The VapC family toxin from Ignavibacteria, the toxin half of a type II toxin-antitoxin system, offers a binder a mixed surface. Greasy side chains sit beside acidic ones, and loops and strand ends expose polar backbone groups that lose their water when covered. A binder has to bury the former while giving the latter new partners. VapC proteins are typically ribonucleases held in check by a partner antitoxin.

Target sequence: MNELVIDTNIFIYALDKNSMFNKISSDLLTGNDNALFTTTKNISEIFAITSKLNVSRTLINRFYAEVKLNIGILFPSNQSLEIFERLIKKYKPIGNRVYDFEIVSIMLSYDIKQIATFNKKDFVEIEEIKLLAL

The starting binder is a small helical protein of 94 residues, which meets the target mostly through its fifth and last helix.

Starting binder sequence: MSFQEKLKELLNSDLSAIEKIRRYIEIAEEFGKEDEAKIYKVYLEKFEANGGKLDVTQELIEKIAKETGLDPNKVAKALYIFQRFYNIAKRKSQ

All structures and outcomes described here are computed, the outcomes from how each modelled interface scores, and none has been tested by experiment.

In the starting model, binder Lys77 sits among target Glu3, Phe37, Tyr110, Asp111 and Ile112. Tyr80 and Ile81 lie near Phe37, and Arg84 reaches backbone groups at Gly31, Asn34 and Asn70. From helix 1, Gln4 meets Met1. This design is the first reference.

The first mutant is Lys77Arg + Tyr80Val, both on helix 5. Lys77 forms a salt bridge with target Glu3, hydrogen-bonds to the backbone of Tyr110 and Asp111, and lies against Phe37 and Ile112. Tyr80 covers Phe37 and Gly72 and hydrogen-bonds to the backbone of Ile73. The pair is expected to reduce affinity greatly, so the reference stands. Arg77 keeps its predecessor's contacts and adds a salt bridge to Asp111, while Val80 still covers Phe37 and Gly72 but loses the hydrogen bond. Valine has no polar side-chain group to replace it, which may be part of the cost, though the two changes can't be separated.

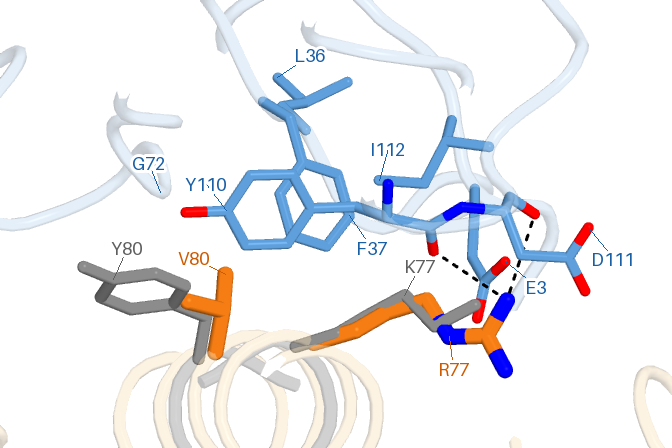
Close-up of Lys77Arg + Tyr80Val, old side chains gray, new ones orange and target residues blue, including Glu3, Phe37, Gly72 and Asp111. In every panel, a dashed line is a polar contact in that particular model; the text follows the consensus of the predictions, so the two can differ.

Lys77Asn + Ile81Leu again alters the Lys77 site, together with Ile81, which rests on target Glu3 and Phe37. This mutant scores far below the reference, which is kept. The model gives no dependable placement for either new side chain, so no contacts can be compared. Asparagine is shorter than lysine and uncharged, so it probably cannot replace the salt bridge to Glu3, but the share owed to Leu81 is unknown.

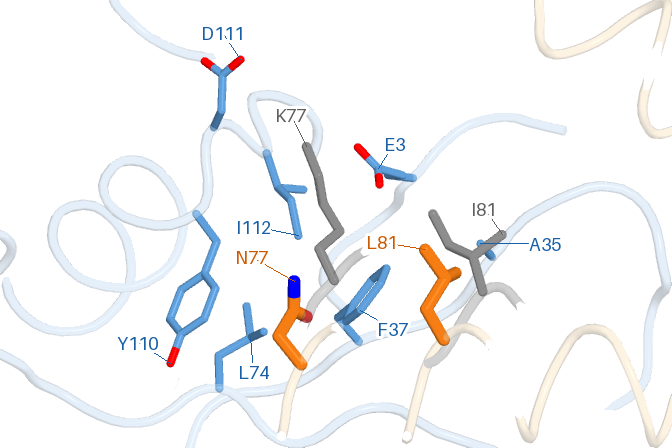
Close-up of Lys77Asn + Ile81Leu, with target Glu3, Phe37, Asp111 and Ile112 among the residues drawn.

Gln83Arg changes a helix 5 residue that has no lasting contact with the target. The mutant is more likely to bind, by the model, and becomes the new reference. Arg83 hydrogen-bonds to the backbone of target Lys68, Leu69 and Ile71 and lies against Leu69, while the neighboring Arg84 gains a hydrogen bond to the backbone of Leu29. The likely reason is reach: arginine is longer than glutamine and has more polar groups to offer.

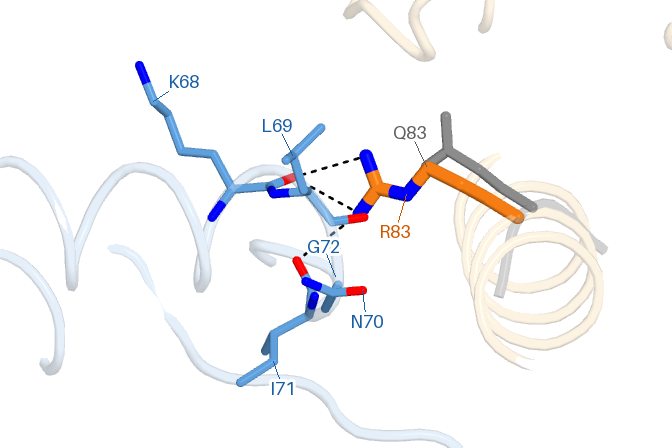
Close-up of Gln83Arg beside target Lys68, Leu69 and Ile71.

Ile21Leu + Lys41Glu falls on helices 2 and 3, where neither original residue touches the target. The mutant scores level with the reference, which is retained. Leu21 and Glu41 make no target contacts either, which fits the flat result.

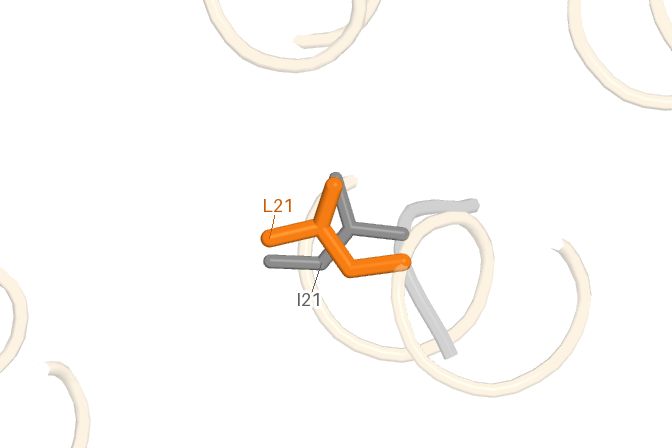
Close-up of Ile21Leu, with no target residue near enough to be drawn.

Arg83Lys returns to the position that now holds arginine, with its hydrogen bonds to the backbone of Lys68, Leu69 and Ile71. Lysine keeps the positive charge but is expected to reduce affinity, so Arg83 stays in the reference. Lys83 only grazes target Lys68 and Leu69, and Arg84 loses its bond to the backbone of Leu29. Since the charge is unchanged, the loss probably reflects lysine's single amine, which can serve fewer backbone groups than arginine's larger polar head.

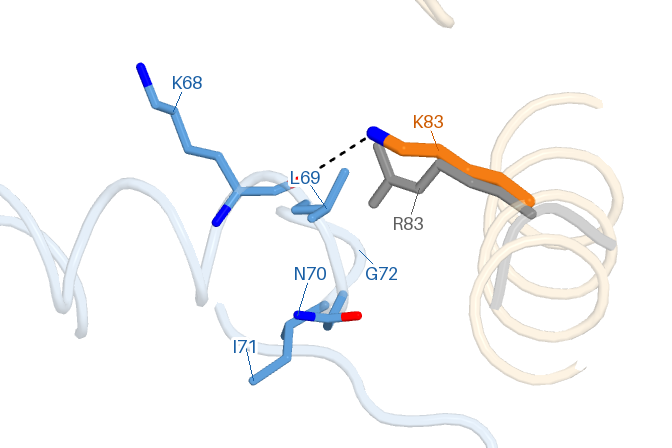
Close-up of Arg83Lys, with target Lys68, Leu69 and Ile71 among the residues drawn.

Ile81Glu puts an acid where isoleucine rests on target Glu3 and Phe37. The mutant scores below the reference, which carries on unchanged. Glu81 still lies against Glu3 and Phe37, and also Ala35, but its negative charge now sits close to that of Glu3. Lys77 loses its hydrogen bond to the backbone of Asp111, and Arg84 its contact with Ala35. Repulsion between the two acids is the likeliest cause, as the surface contact itself is not lost.

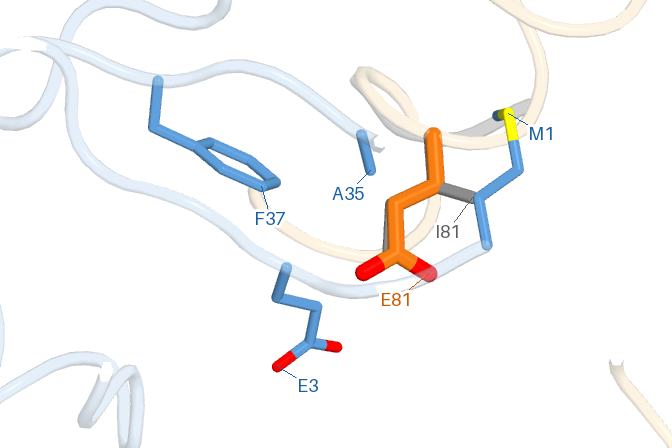
Close-up of Ile81Glu near target Glu3, Ala35 and Phe37.

Leu7Ile is on helix 1, where leucine makes only a marginal contact with target Met1. There is no real difference in predicted affinity, and the reference keeps Leu7. Ile7 has no lasting contact with the target. With so little to lose at this position, an even score is unsurprising.

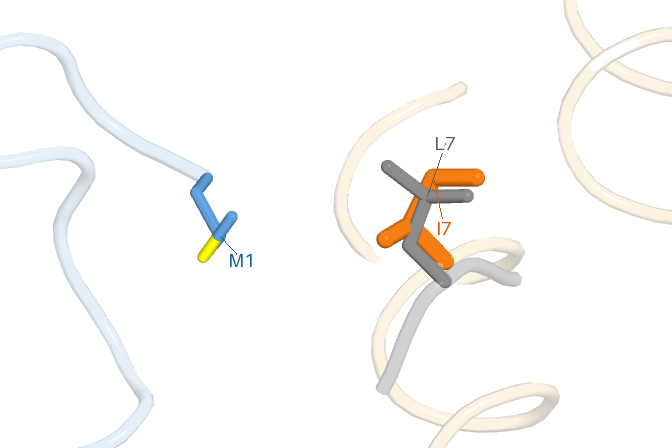
Close-up of Leu7Ile beside target Met1.

Phe82Leu + Lys92Leu affects two helix 5 residues: Phe82, which has no lasting target contact, and Lys92, which just reaches target Asn32. The pair is expected to enhance affinity, and both changes pass into the new reference. Yet Leu82 also lacks a target contact, and Leu92 does no more at Asn32 than lysine did. The contacts therefore don't explain the gain, nor do they show which change brings it.

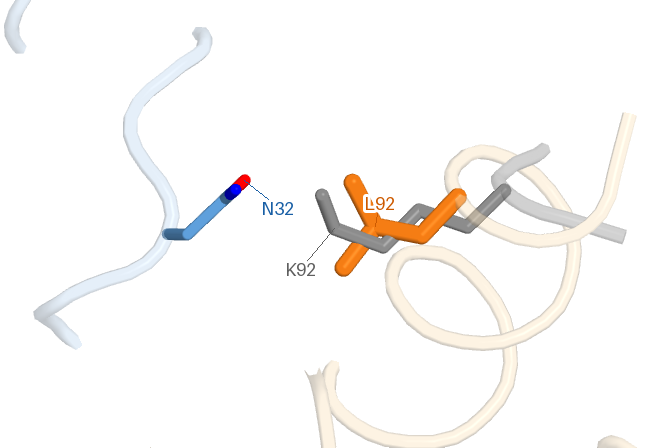
Close-up of Lys92Leu beside target Asn32.

Arg83Gln + Arg84Asp removes two neighboring arginines. Arg83 has the backbone contacts already described; Arg84 lies against target Met1, Ala35 and Leu36 and hydrogen-bonds to the backbone of Leu29, Gly31, Asn34 and Asn70. The mutant is much less likely to bind, by the model, and the reference is unaltered. Gln83 merely brushes Leu69, and Asp84 keeps only Met1. Asn87 also loses its hydrogen bond to Asn70, although binder Lys8 gains a salt bridge with Asp33. Both new side chains are shorter and lack the positive charge, so the lost backbone bonds are a reasonable explanation for the pair, without dividing the blame.

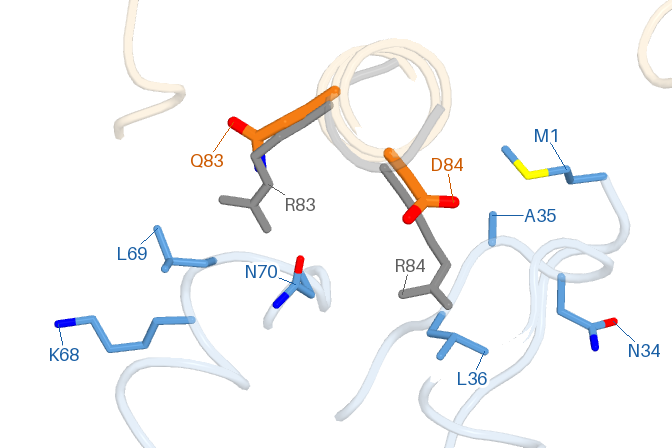
Close-up of Arg83Gln + Arg84Asp, with target Met1, Leu36, Leu69 and Asn70 among the residues drawn.

Arg83Trp tries a large aromatic side chain in place of the arginine that bonds to the backbone of Lys68, Leu69 and Ile71. It scores far below the reference, and Arg83 remains. Trp83 still covers target Leu69 but makes none of those hydrogen bonds, while Asn87 and Arg91 lose theirs to Asn70 and Asn32. Greasy contact alone apparently doesn't pay for unsatisfied polar groups here.

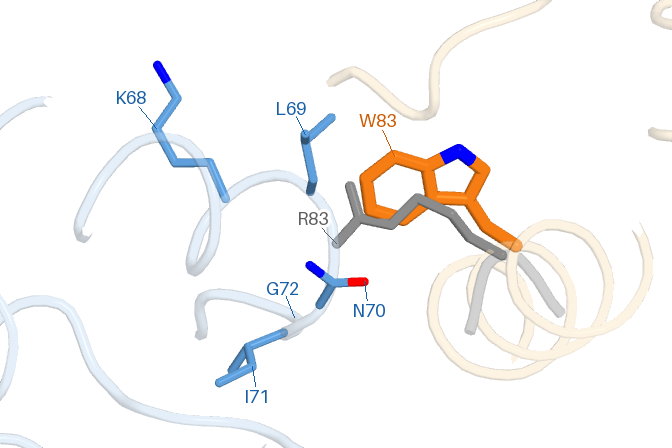
Close-up of Arg83Trp beside target Lys68, Leu69 and Ile71.

Lys77Arg + Arg84Leu pairs the arginine seen earlier at position 77 with the loss of Arg84 and its four backbone hydrogen bonds. A large drop in affinity is predicted, and neither change is adopted. Arg77 bridges both Glu3 and Asp111 but no longer touches Ile112 or bonds to the backbone of Asp111. Leu84 covers only Met1 and Ala35, and hydrogen bonds from Asn87 and Arg91 disappear too. Leucine cannot make the side-chain hydrogen bonds of arginine, a likely contributor, but position 77 changes as well.

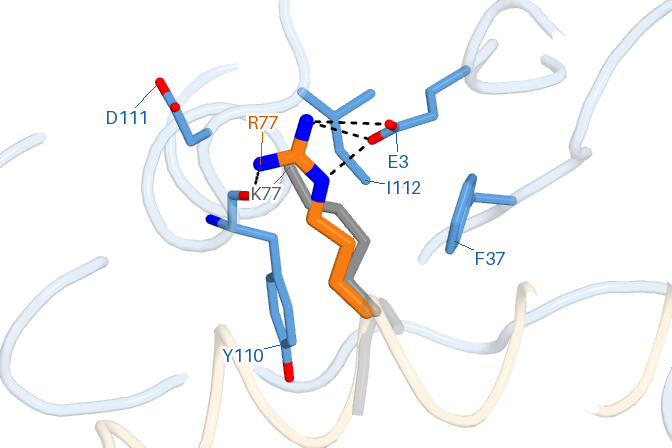
Close-up of Lys77Arg, with target Glu3, Phe37, Tyr110 and Asp111 among the residues drawn.

Lys77Leu tests position 77 alone, exchanging the charged residue for a greasy one. The mutant falls far short of the reference in the model, so Lys77 is kept. Leu77 still lies against target Glu3, Phe37 and Ile112, but the salt bridge to Glu3 and the hydrogen bonds to the backbone of Tyr110 and Asp111 are gone. As the packing survives, the polar contacts probably matter most.

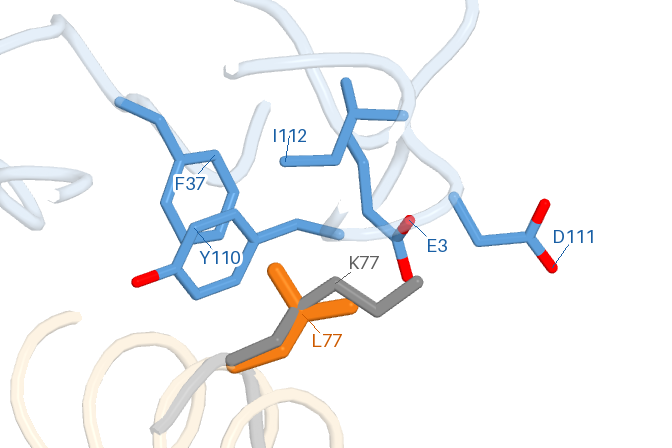
Close-up of Lys77Leu, with target Glu3, Phe37 and Ile112 among the residues drawn.

Gln4Thr + Ile88Ser touches both ends of the interface. Gln4 lies against target Met1 and hydrogen-bonds to its backbone, while Ile88 covers Asn32. This mutant is expected to reduce affinity severely, leaving the reference in place. Thr4 keeps the hydrogen bond but not the packing, and Ser88 has no lasting contact. Arg84 loses contacts with Met1, Leu29 and Leu36, while Leu11 and Leu92 pick up new ones. Smaller side chains that cover less surface may explain the drop, but the contribution of each is unresolved.

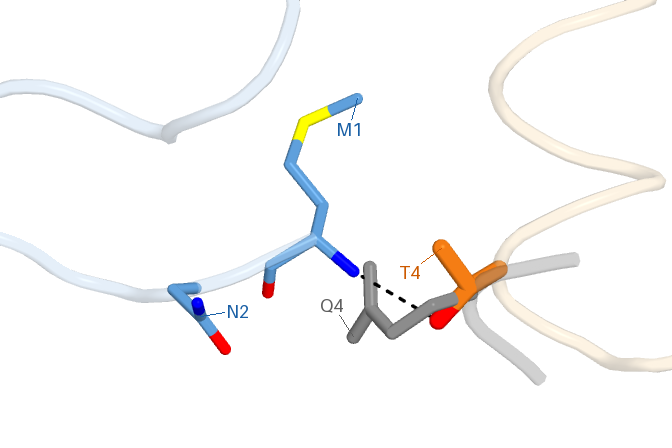
Close-up of Gln4Thr beside target Met1 and Asn2.

Tyr80Gly strips away the side chain that covers Phe37 and Gly72 and bonds to the backbone of Ile73. The model rates the mutant less likely to bind, and Tyr80 stays. Gly80 barely meets Phe37; Leu7 now touches Met1 and Lys8 bridges to Asp33, but these gains don't make up the difference. With no side chain, glycine can supply neither the aromatic cover nor the hydrogen bond.

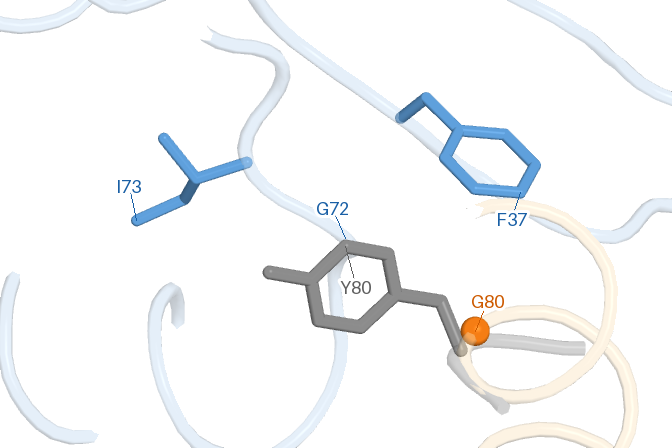
Close-up of Tyr80Gly beside target Phe37, Gly72 and Ile73.

Arg83Lys + Arg91Lys swaps two arginines for lysines. Arg91 hydrogen-bonds to target Asn32 and to the backbone of Thr30, and Arg83 has its usual contacts. The double mutant scores below the reference, which holds. Lys83 keeps Leu69 and one bond, to the backbone of Lys68; Lys91 has no lasting contact. Arg84 and Asn87 each lose a hydrogen bond as well. Lysine again seems to serve fewer polar partners at equal charge, though Arg91's own share is not isolated.

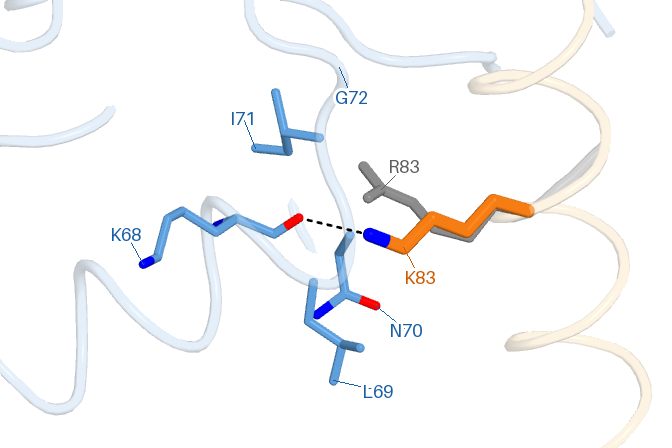
Close-up of Arg83Lys, with target Lys68, Leu69 and Ile71 among the residues drawn.

Ile81Ala trims the side chain that rests on Glu3, Ala35 and Phe37. Predicted affinity is about the same, and the reference retains isoleucine. Ala81 only skims Met1 and Ala35, while Gln4 gains contact with Asn2 and Leu7 with Met1. Those small gains may offset the lost packing.

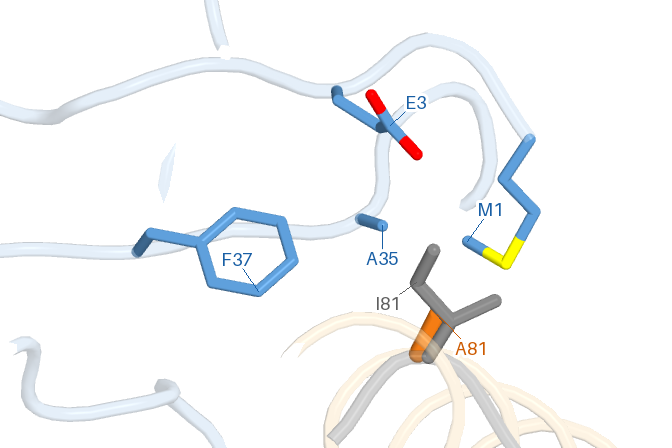
Close-up of Ile81Ala near target Met1, Glu3, Ala35 and Phe37.

Lys77Tyr places an aromatic ring at the site of the Glu3 salt bridge. The mutant is far less likely to bind, by the model, and Lys77 remains. No reliable position emerges for Tyr77, so its contacts can't be read. Tyrosine lacks lysine's positive charge, which plausibly accounts for much of the loss beside an acid.

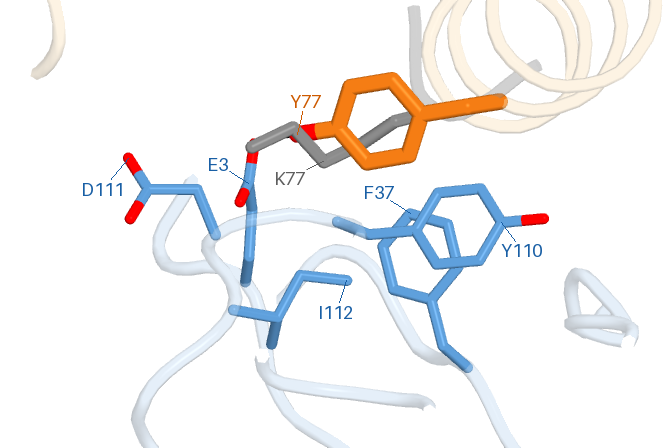
Close-up of Lys77Tyr, with target Glu3, Phe37 and Asp111 among the residues drawn.

The best design overall is therefore the last reference, which carries Gln83Arg, Phe82Leu and Lys92Leu. It is predicted to bind far better than the starting binder, through a confidently modelled interface.

Final binder sequence: MSFQEKLKELLNSDLSAIEKIRRYIEIAEEFGKEDEAKIYKVYLEKFEANGGKLDVTQELIEKIAKETGLDPNKVAKALYILRRFYNIAKRLSQ

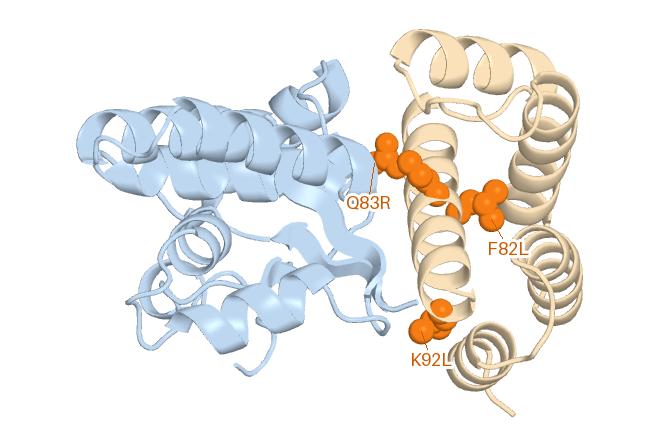
The whole final complex, target pale blue and binder pale orange, with the side chains that differ from the start as orange spheres.

The predictions favor a binder whose last helix pairs long, positively charged side chains with a few well-placed greasy ones. Position 77 wants lysine: leucine and tyrosine each cost a great deal alone, and arginine and asparagine appear only in mutants that score far lower, always beside another change. Position 83 wants arginine, which outscores glutamine and lysine in single changes, while tryptophan does much worse. Arg84 looks valuable for its many backbone contacts, but it is only ever replaced alongside a neighbor or position 77, so its own weight is uncertain.

Tyr80 is worth keeping for its cover of Phe37 and its bond to the backbone of Ile73. Position 81 is more forgiving of size, since alanine matches isoleucine, but an acid next to Glu3 is best avoided. Gln4, Ile88 and Arg91 are better left alone until each is tested singly. Leucines at 82 and 92 are favored as a pair, for reasons the contacts don't reveal. Above all, the model penalizes giving up side chains that satisfy the target's exposed backbone and acidic groups, even when greasy contact remains.